Side-chain replacements in a minibinder for a bacterial chaperone

The target was a type III secretion system chaperone from Lampropedia aestuarii.

Target sequence: MSADQLLQEASQKLGCTLAFNYAGVASLRVDAEHQIDLEKQEGSNNLLIIGVIGALPAKQSAMYLTELLAANLFGVQTQGFQPALDPVRQELLLWQSFSDTENVAEFVQRLEILAQLLEHWKQRLAAQPGAQMPAASTALAQAASELRIESMLRV

Starting binder sequence: NRERIKRKIQEVLELFKELAEEDGDEVEAELIEVEEGGFKVKIEADNEEIKQYFRYDIRRVLGYEGEDQEEELDRLIRALRELLEERRR

Backbone model:
Amino acid sequence: MSADQLLQEASQKLGCTLAFNYAGVASLRVDAEHQIDLEKQEGSNNLLIIGVIGALPAKQSAMYLTELLAANLFGVQTQGFQPALDPVRQELLLWQSFSDTENVAEFVQRLEILAQLLEHWKQRLAAQPGAQMPAASTALAQAASELRIESMLRV
Amino acid sequence: NRERIKRKIQEVLELFKELAEEDGDEVEAELIEVEEGGFKVKIEADNEEIKQYFRYDIRRVLGYEGEDQEEELDRLIRALRELLEERRR
């Protein structure tokens, strides 16, 4: 199944319209606040799932970068998403390549997981340096609740 | 409007080329108008790192529409201009 067909089937499950435009990009919003971008990879059926955490604070940037690198140790706290920095915008990202395009349920789950990770790391960026923001409590909240994408979708 | 969006994309491409040249890299970028009324960007670069984040930043803008797209272009233009100024100081 192609990445285009995956989005078509996911649209039905999500109750929204989700399709790549002419540039191979699609965008969606989760819980009114998390923007997720999807990019089709040319020459394959793979797609990139991309979330923006936010601007890297100029003050104590090394601490935030260290926390993200530590969280990505063997992927334990990033659940398969890769932290990255866009050096042009100075923005922190989480991204993952998704290749199991026949598995619509897994794709939807990856979107839900990304939204919950974005919530966690946005809160971490807003907190005072050194404040306690346990990743386990965010993961527990995500496991206990299902996000409602269809209620707030805009592209 | 479409002509205004086109001019802003062209400005982004020019700024990216200038930024790459400050680091001694060669980048060629071309704006291509497609039949659906949209835009594609063709990028050739020998530095893969620059190619990847240039690709990402422009494609992210192309994922928006209308006034949101223009706002994202303005943000990208400002970011590129600030980065160029820092490099040239």

Every structure and binding outcome below is a prediction, with no experimental measurement behind it.

The first design changed the binder from V to I at position 34 and Y to F at position 56. V34, on the first strand, lay against target Y22, and Y56, on the second helix, against target I50, D86 and L93. Predicted binding fell below the baseline, the starting sequence. Both new residues kept those partners, so the contacts did not explain the decline.

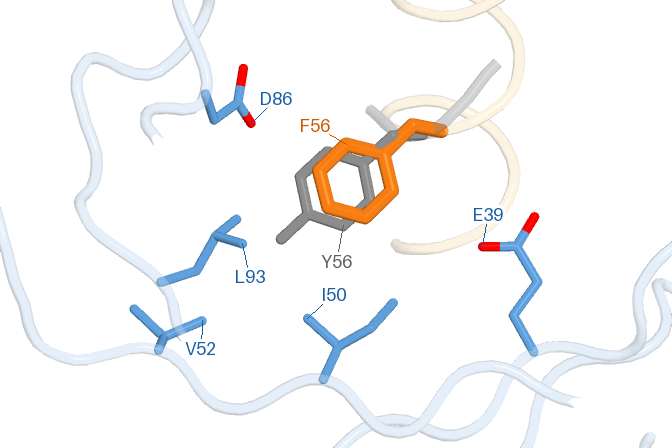
Y to F at position 56 near target I50, D86 and L93, with the old side chain gray, the new one orange and target residues blue. Throughout, dashed lines are the polar contacts of just the one model drawn; the text counts only contacts that most of the models share.

The second design combined Y to F at position 53 with L to F at position 76. Y53, on the second helix, touched target P87 and V88, while L76, on the third, touched target R89. Applied to the baseline, the pair strongly disfavored predicted binding. No reliable complex emerged, leaving the structural cause unknown.

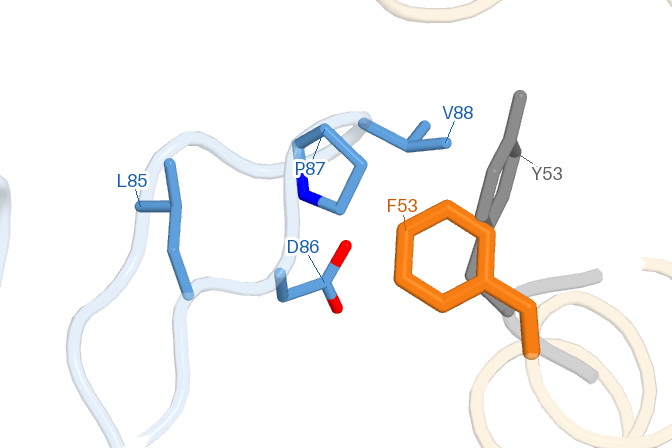
Y to F at position 53, beside target P87 and V88.

The third design made G to A at position 38 and Y to V at position 64. Strand residue G38 grazed target Y22, and loop residue Y64 grazed target Q35. The result was weaker predicted binding. A38 rested on target Y22 and V64 brushed target L153, so an added contact did not guarantee improvement.

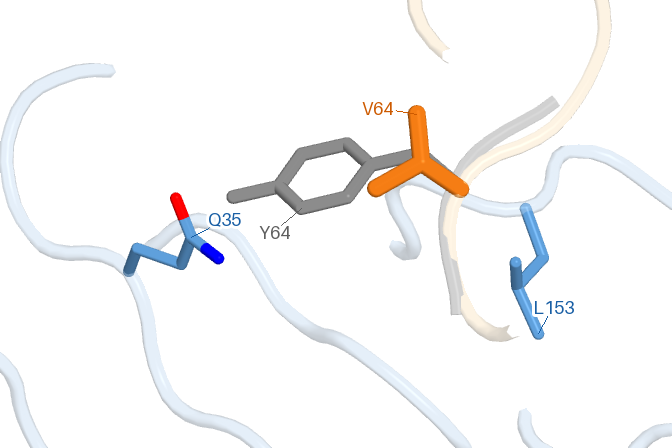
Y to V at position 64, with target Q35 and L153.

The fourth design paired R to M at position 60 with L to F at position 76. Both original residues lay against target R89, and R60 also formed a salt bridge with target E91. Modelling placed it far below the baseline, without a dependable binding arrangement. Methionine could not replace the salt bridge, but F76, shared with the second design, was also suspect.

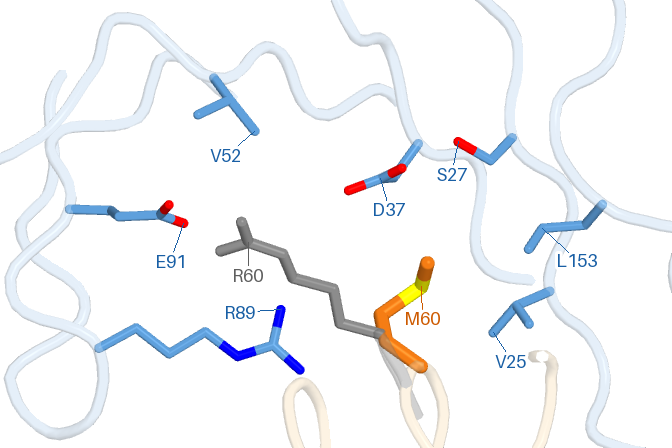
R to M at position 60, near target R89 and E91.

The fifth design introduced Y to L at position 53 and V to A at position 61, both on the second helix. Y53 covered target P87 and V88, whereas V61 only skimmed target R89. Together they favored predicted binding and became the baseline. L53 kept both partners, perhaps fitting that nonpolar patch more comfortably than a ring, and A61 stayed marginal. Binder E36 also met target Y22, and binder D57 gained a backbone hydrogen bond with target R89, although binder R55 lost its salt bridge to target E39.

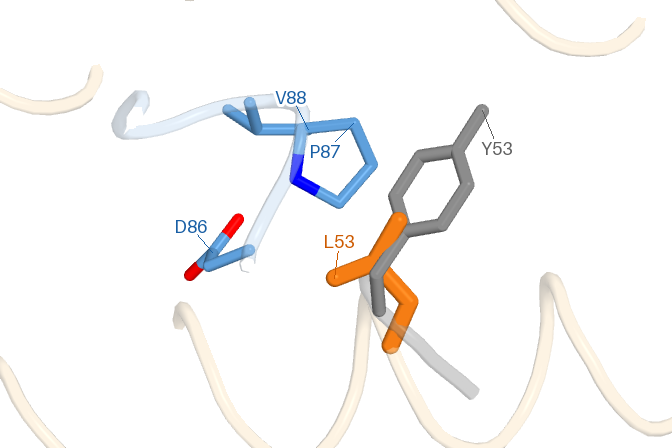
Y to L at position 53, beside target P87 and V88.

The sixth design tried E to Y at position 36 and A to V at position 61. E36, in a loop, leaned on target Y22, and A61 grazed target R89. Weaker computed binding followed. Y36 found no lasting partner, while V61 remained peripheral. Either the lost loop contact or the restored valine could have been responsible.

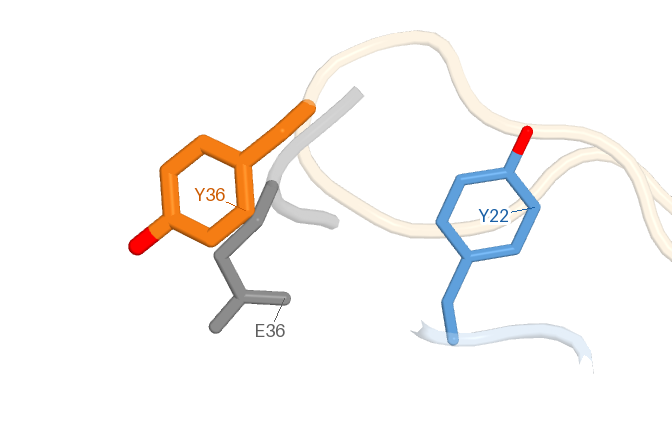
E to Y at position 36, near target Y22.

The seventh design made Q to N at position 10 and V to Y at position 34. Q10, on the first helix, had no stable target contact, and V34 touched target Y22. The prediction placed it above the baseline, and both replacements were retained. N10 stayed clear of the target, while Y34 plausibly offered target Y22 a broader, aromatic surface. Binder E36 gained a hydrogen bond to that tyrosine, and binder K40 a salt bridge to target E42.

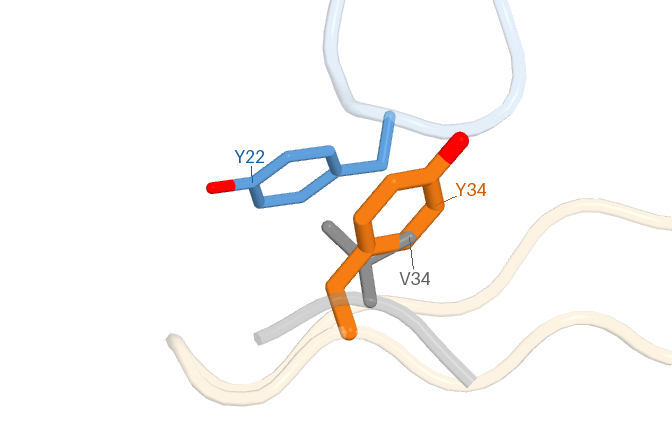
V to Y at position 34, beside target Y22.

The eighth design combined A to S at position 45, F to Y at position 54, D to N at position 57 and G to A at position 63. A45 and F54 lacked steady target contacts. D57 paired with target R89 but sat near the like-charged target D86, and G63 skirted target N21, V25 and S27. The set was about neutral for predicted binding and was not kept. N57 hydrogen-bonded to target D86 and R89, and A63 met target V25. Removing the charge may have surrendered an attraction along with a repulsion.

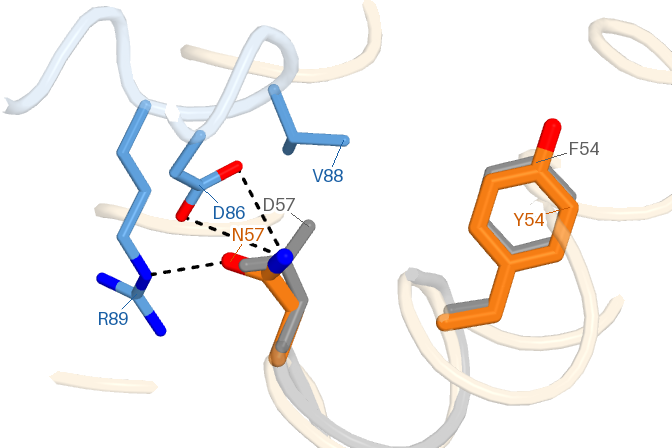
D to N at position 57 and F to Y at position 54, with target D86, V88 and R89.

The ninth design introduced G to R at position 38 and K to M at position 40, both on the second strand. G38 brushed target Y22, and K40 paired with target E42. This produced much weaker predicted binding. Both new side chains merely grazed target Y22, and the salt bridge was gone. Binder E36 lost target Y22 and binder L62 lost its backbone hydrogen bond to target N21, suggesting disturbance along this whole edge.

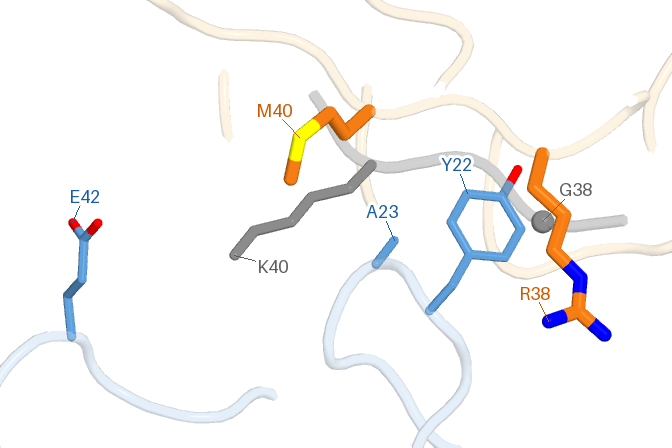
K to M at position 40 and G to R at position 38, near target Y22, A23 and E42.

The tenth design made R to K at position 59, L to F at position 62, Y to F at position 64 and L to W at position 83. R59, on the second helix, hydrogen-bonded to the backbone of target A23 and K40, touched target V25 and paired with target E39. L62 met target N21 and A23, Y64 target Q35, and L83 target V88. Modelled binding fell far below the baseline. K59 kept only its packing contacts, F62 and F64 kept their partners, and W83 added target P87. Lost polar bonds or excess bulk were possible causes.

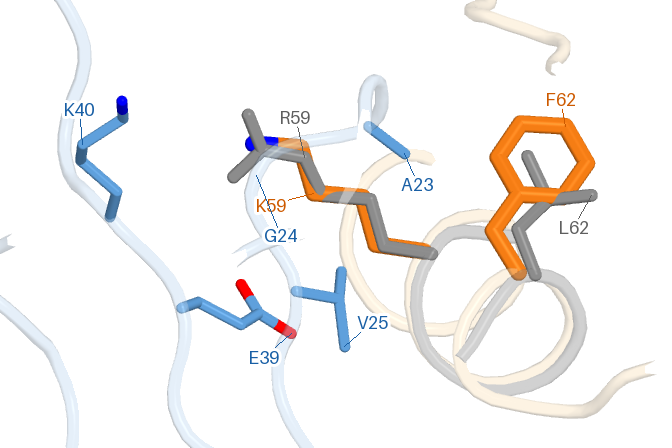
R to K at position 59 and L to F at position 62, near target A23, V25, E39 and K40.

The eleventh design combined E to T at position 26, A to S at position 45, R to K at position 59 and L to F at position 83. E26 and A45 had no steady target partners, R59 made the contacts just described, and L83, on the third helix, touched target V88. The combination favored predicted binding and became the baseline. T26 and S45 stayed off the interface, while F83 spanned target P87 and V88, possibly covering that nonpolar loop better. K59 again lost arginine's polar bonds, so that loss alone was unlikely to explain the tenth design.

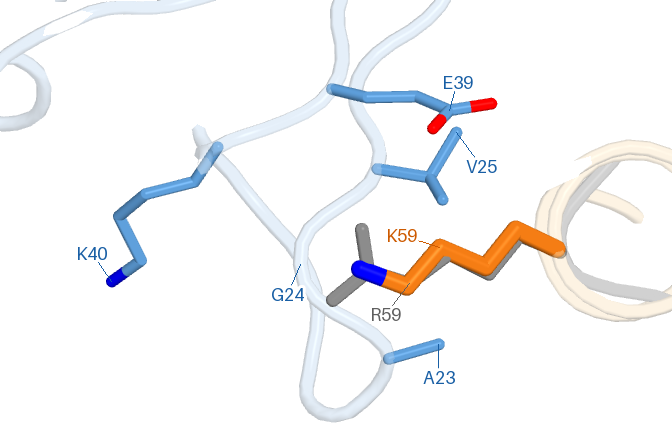
R to K at position 59, with target A23, V25, E39 and K40.

The twelfth design tried Y to F at position 34 and Q to L at position 69. Y34 rested on target Y22, and Q69 had no regular target contact. Predicted binding was essentially unaltered, and the baseline stood. F34 preserved the contact, suggesting that the ring mattered more than its hydroxyl.

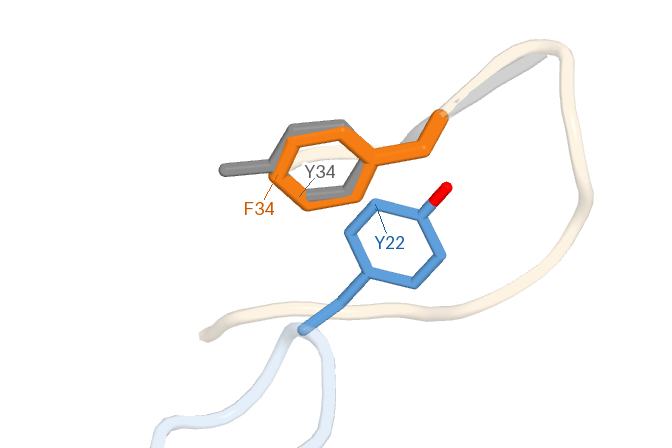
Y to F at position 34, beside target Y22.

The thirteenth design paired Y to H at position 56 with Y to E at position 64. Y56 touched target I50, D86 and L93, and Y64 now hydrogen-bonded to target Q35. The calculation placed it below the baseline. H56 gained a hydrogen bond to target E39 but left target D86, and E64 scarcely reached target Q35. The new bond apparently did not repay the loss of two large rings.

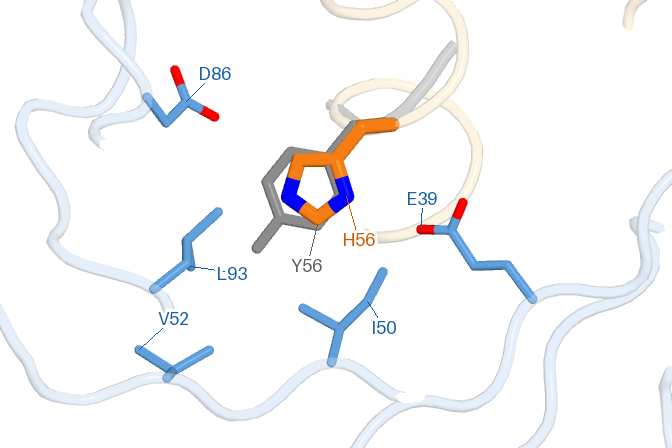
Y to H at position 56, among target E39, I50, D86 and L93.

The fourteenth design made Y to V at position 34 and D to Q at position 68. Y34 lay against target Y22, and D68, on the third helix, grazed target R154. These replacements disfavored predicted binding. Both positions kept their partners, but the backbone hydrogen bond between binder F39 and target A23 disappeared. This was consistent with a preference for a ring at position 34.

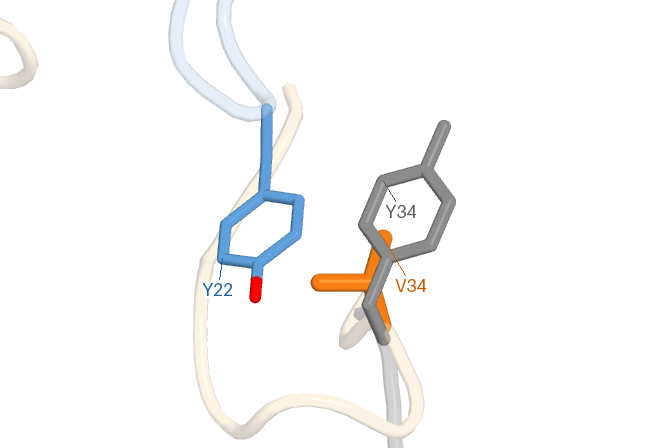
Y to V at position 34, beside target Y22.

The fifteenth design introduced F to D at position 39 and L to V at position 53. F39, on the second strand, bonded backbone to backbone with target A23, and L53 covered target P87 and V88. Far weaker binding was predicted, and the binder could not be placed reliably. Aspartate, a poor strand former, may have unsettled the backbone, or valine may have been too short.

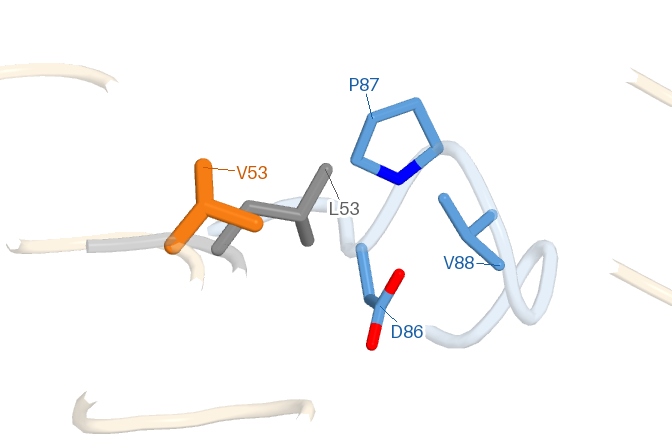
L to V at position 53, overlaid on the earlier design's pose, with target D86, P87 and V88.

The sixteenth design combined Y to R at position 56 with E to I at position 65. Y56 contacted target I50, D86 and L93, while loop residue E65 skimmed target R154 and V155. Predicted binding dropped well below the baseline. R56 formed salt bridges with target D37 and E39 but abandoned target D86 and L93, and I65 met target R154. Binder F39 also lost its backbone bond. Charge pairing seemed a poor substitute for tyrosine's packing.

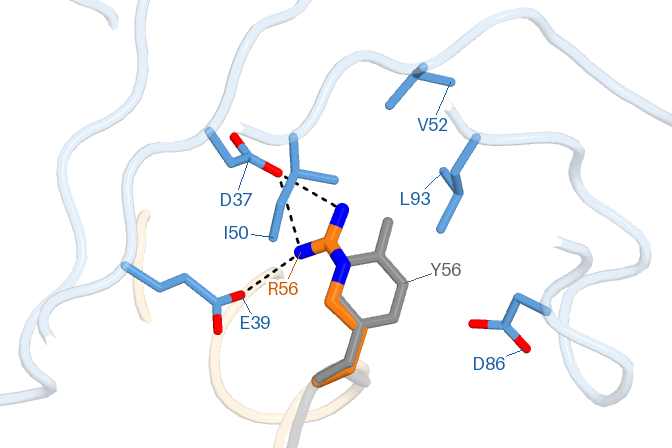
Y to R at position 56, among target D37, E39, I50, D86 and L93.

The seventeenth design made G to S at position 37 and F to L at position 39. G37 brushed target Y22, and F39 held the backbone bond to target A23. The pair disfavored computed binding. S37 stayed marginal, while L39 touched target Y22 but lacked the bond. Phenylalanine may have helped position the strand for it.

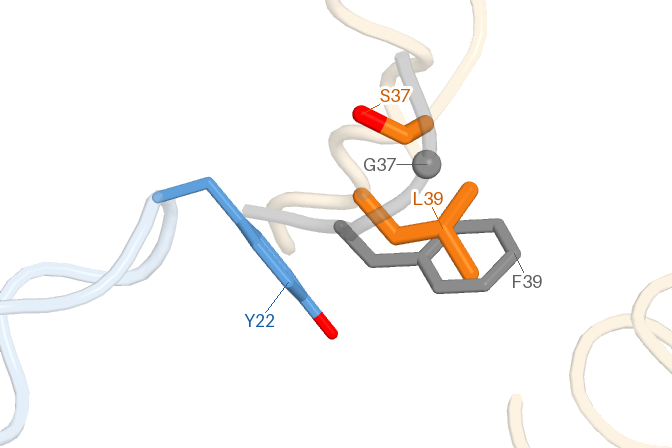
F to L at position 39 and G to S at position 37, near target Y22.

The eighteenth design combined K to R at position 42, D to W at position 68, A to L at position 79 and L to M at position 80. K42 grazed target E42, D68 grazed target R154, and A79 and L80, on the third helix, touched target V88. The outcome was much weaker predicted binding. R42 lost contact, W68 hydrogen-bonded to target Y22, L79 shifted to target R89 and M80 largely withdrew from target V88. Backbone bonds to target N21 and A23 vanished, suggesting that added bulk had displaced the binder.

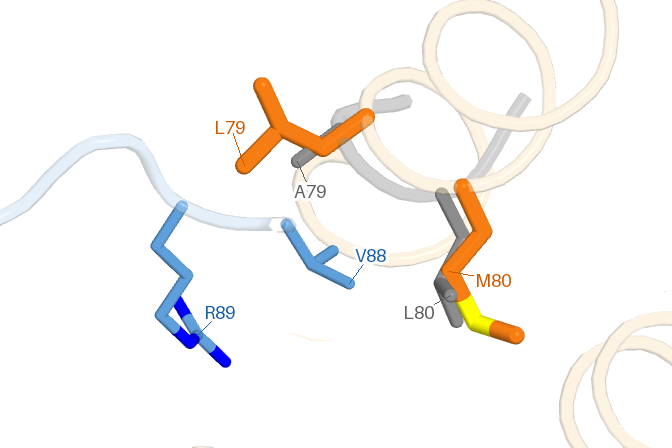
A to L at position 79 and L to M at position 80, beside target V88 and R89.

The eleventh design was the best overall, carrying the replacements of the fifth and seventh along with its own. It was predicted to bind far better than the starting sequence, with a confidently modelled interface.

Final binder sequence: NRERIKRKINEVLELFKELAEEDGDTVEAELIEYEEGGFKVKIESDNEEIKQLFRYDIKRALGYEGEDQEEELDRLIRALREFLEERRR

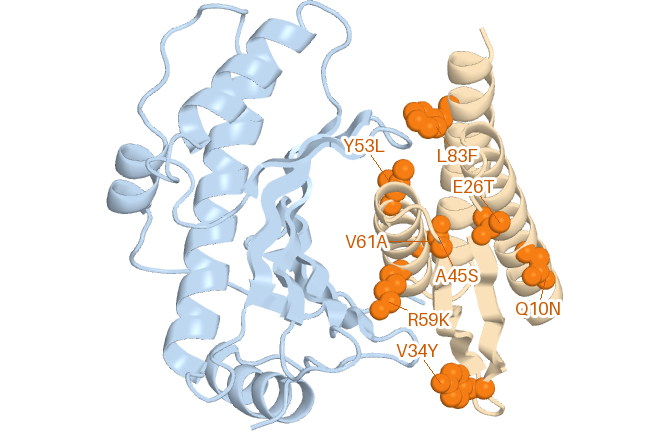
The final complex, with the target pale blue, the binder pale orange and side chains that differ from the start as orange spheres.

The predictions favored nonpolar cover for target P87 and V88, supplied by binder L53, A79, L80 and F83, and an aromatic ring at binder position 34 against target Y22. They favored tyrosine at binder position 56 over target I50 and L93, and at position 64 beside target Q35, with backbone bonds from binder F39 and L62 to target A23 and N21. Charged partners completed the interface: binder D57 and E72 for target R89, and binder K40, R55 and R60 for target E42, E39 and E91, respectively. Because replacements came in groups, individual preferences remained inferences. The predictions argued against phenylalanine at binder position 76, extra bulk at 79, replacing G38, F39 or K40, and trading the ring at 56 for new polar contacts.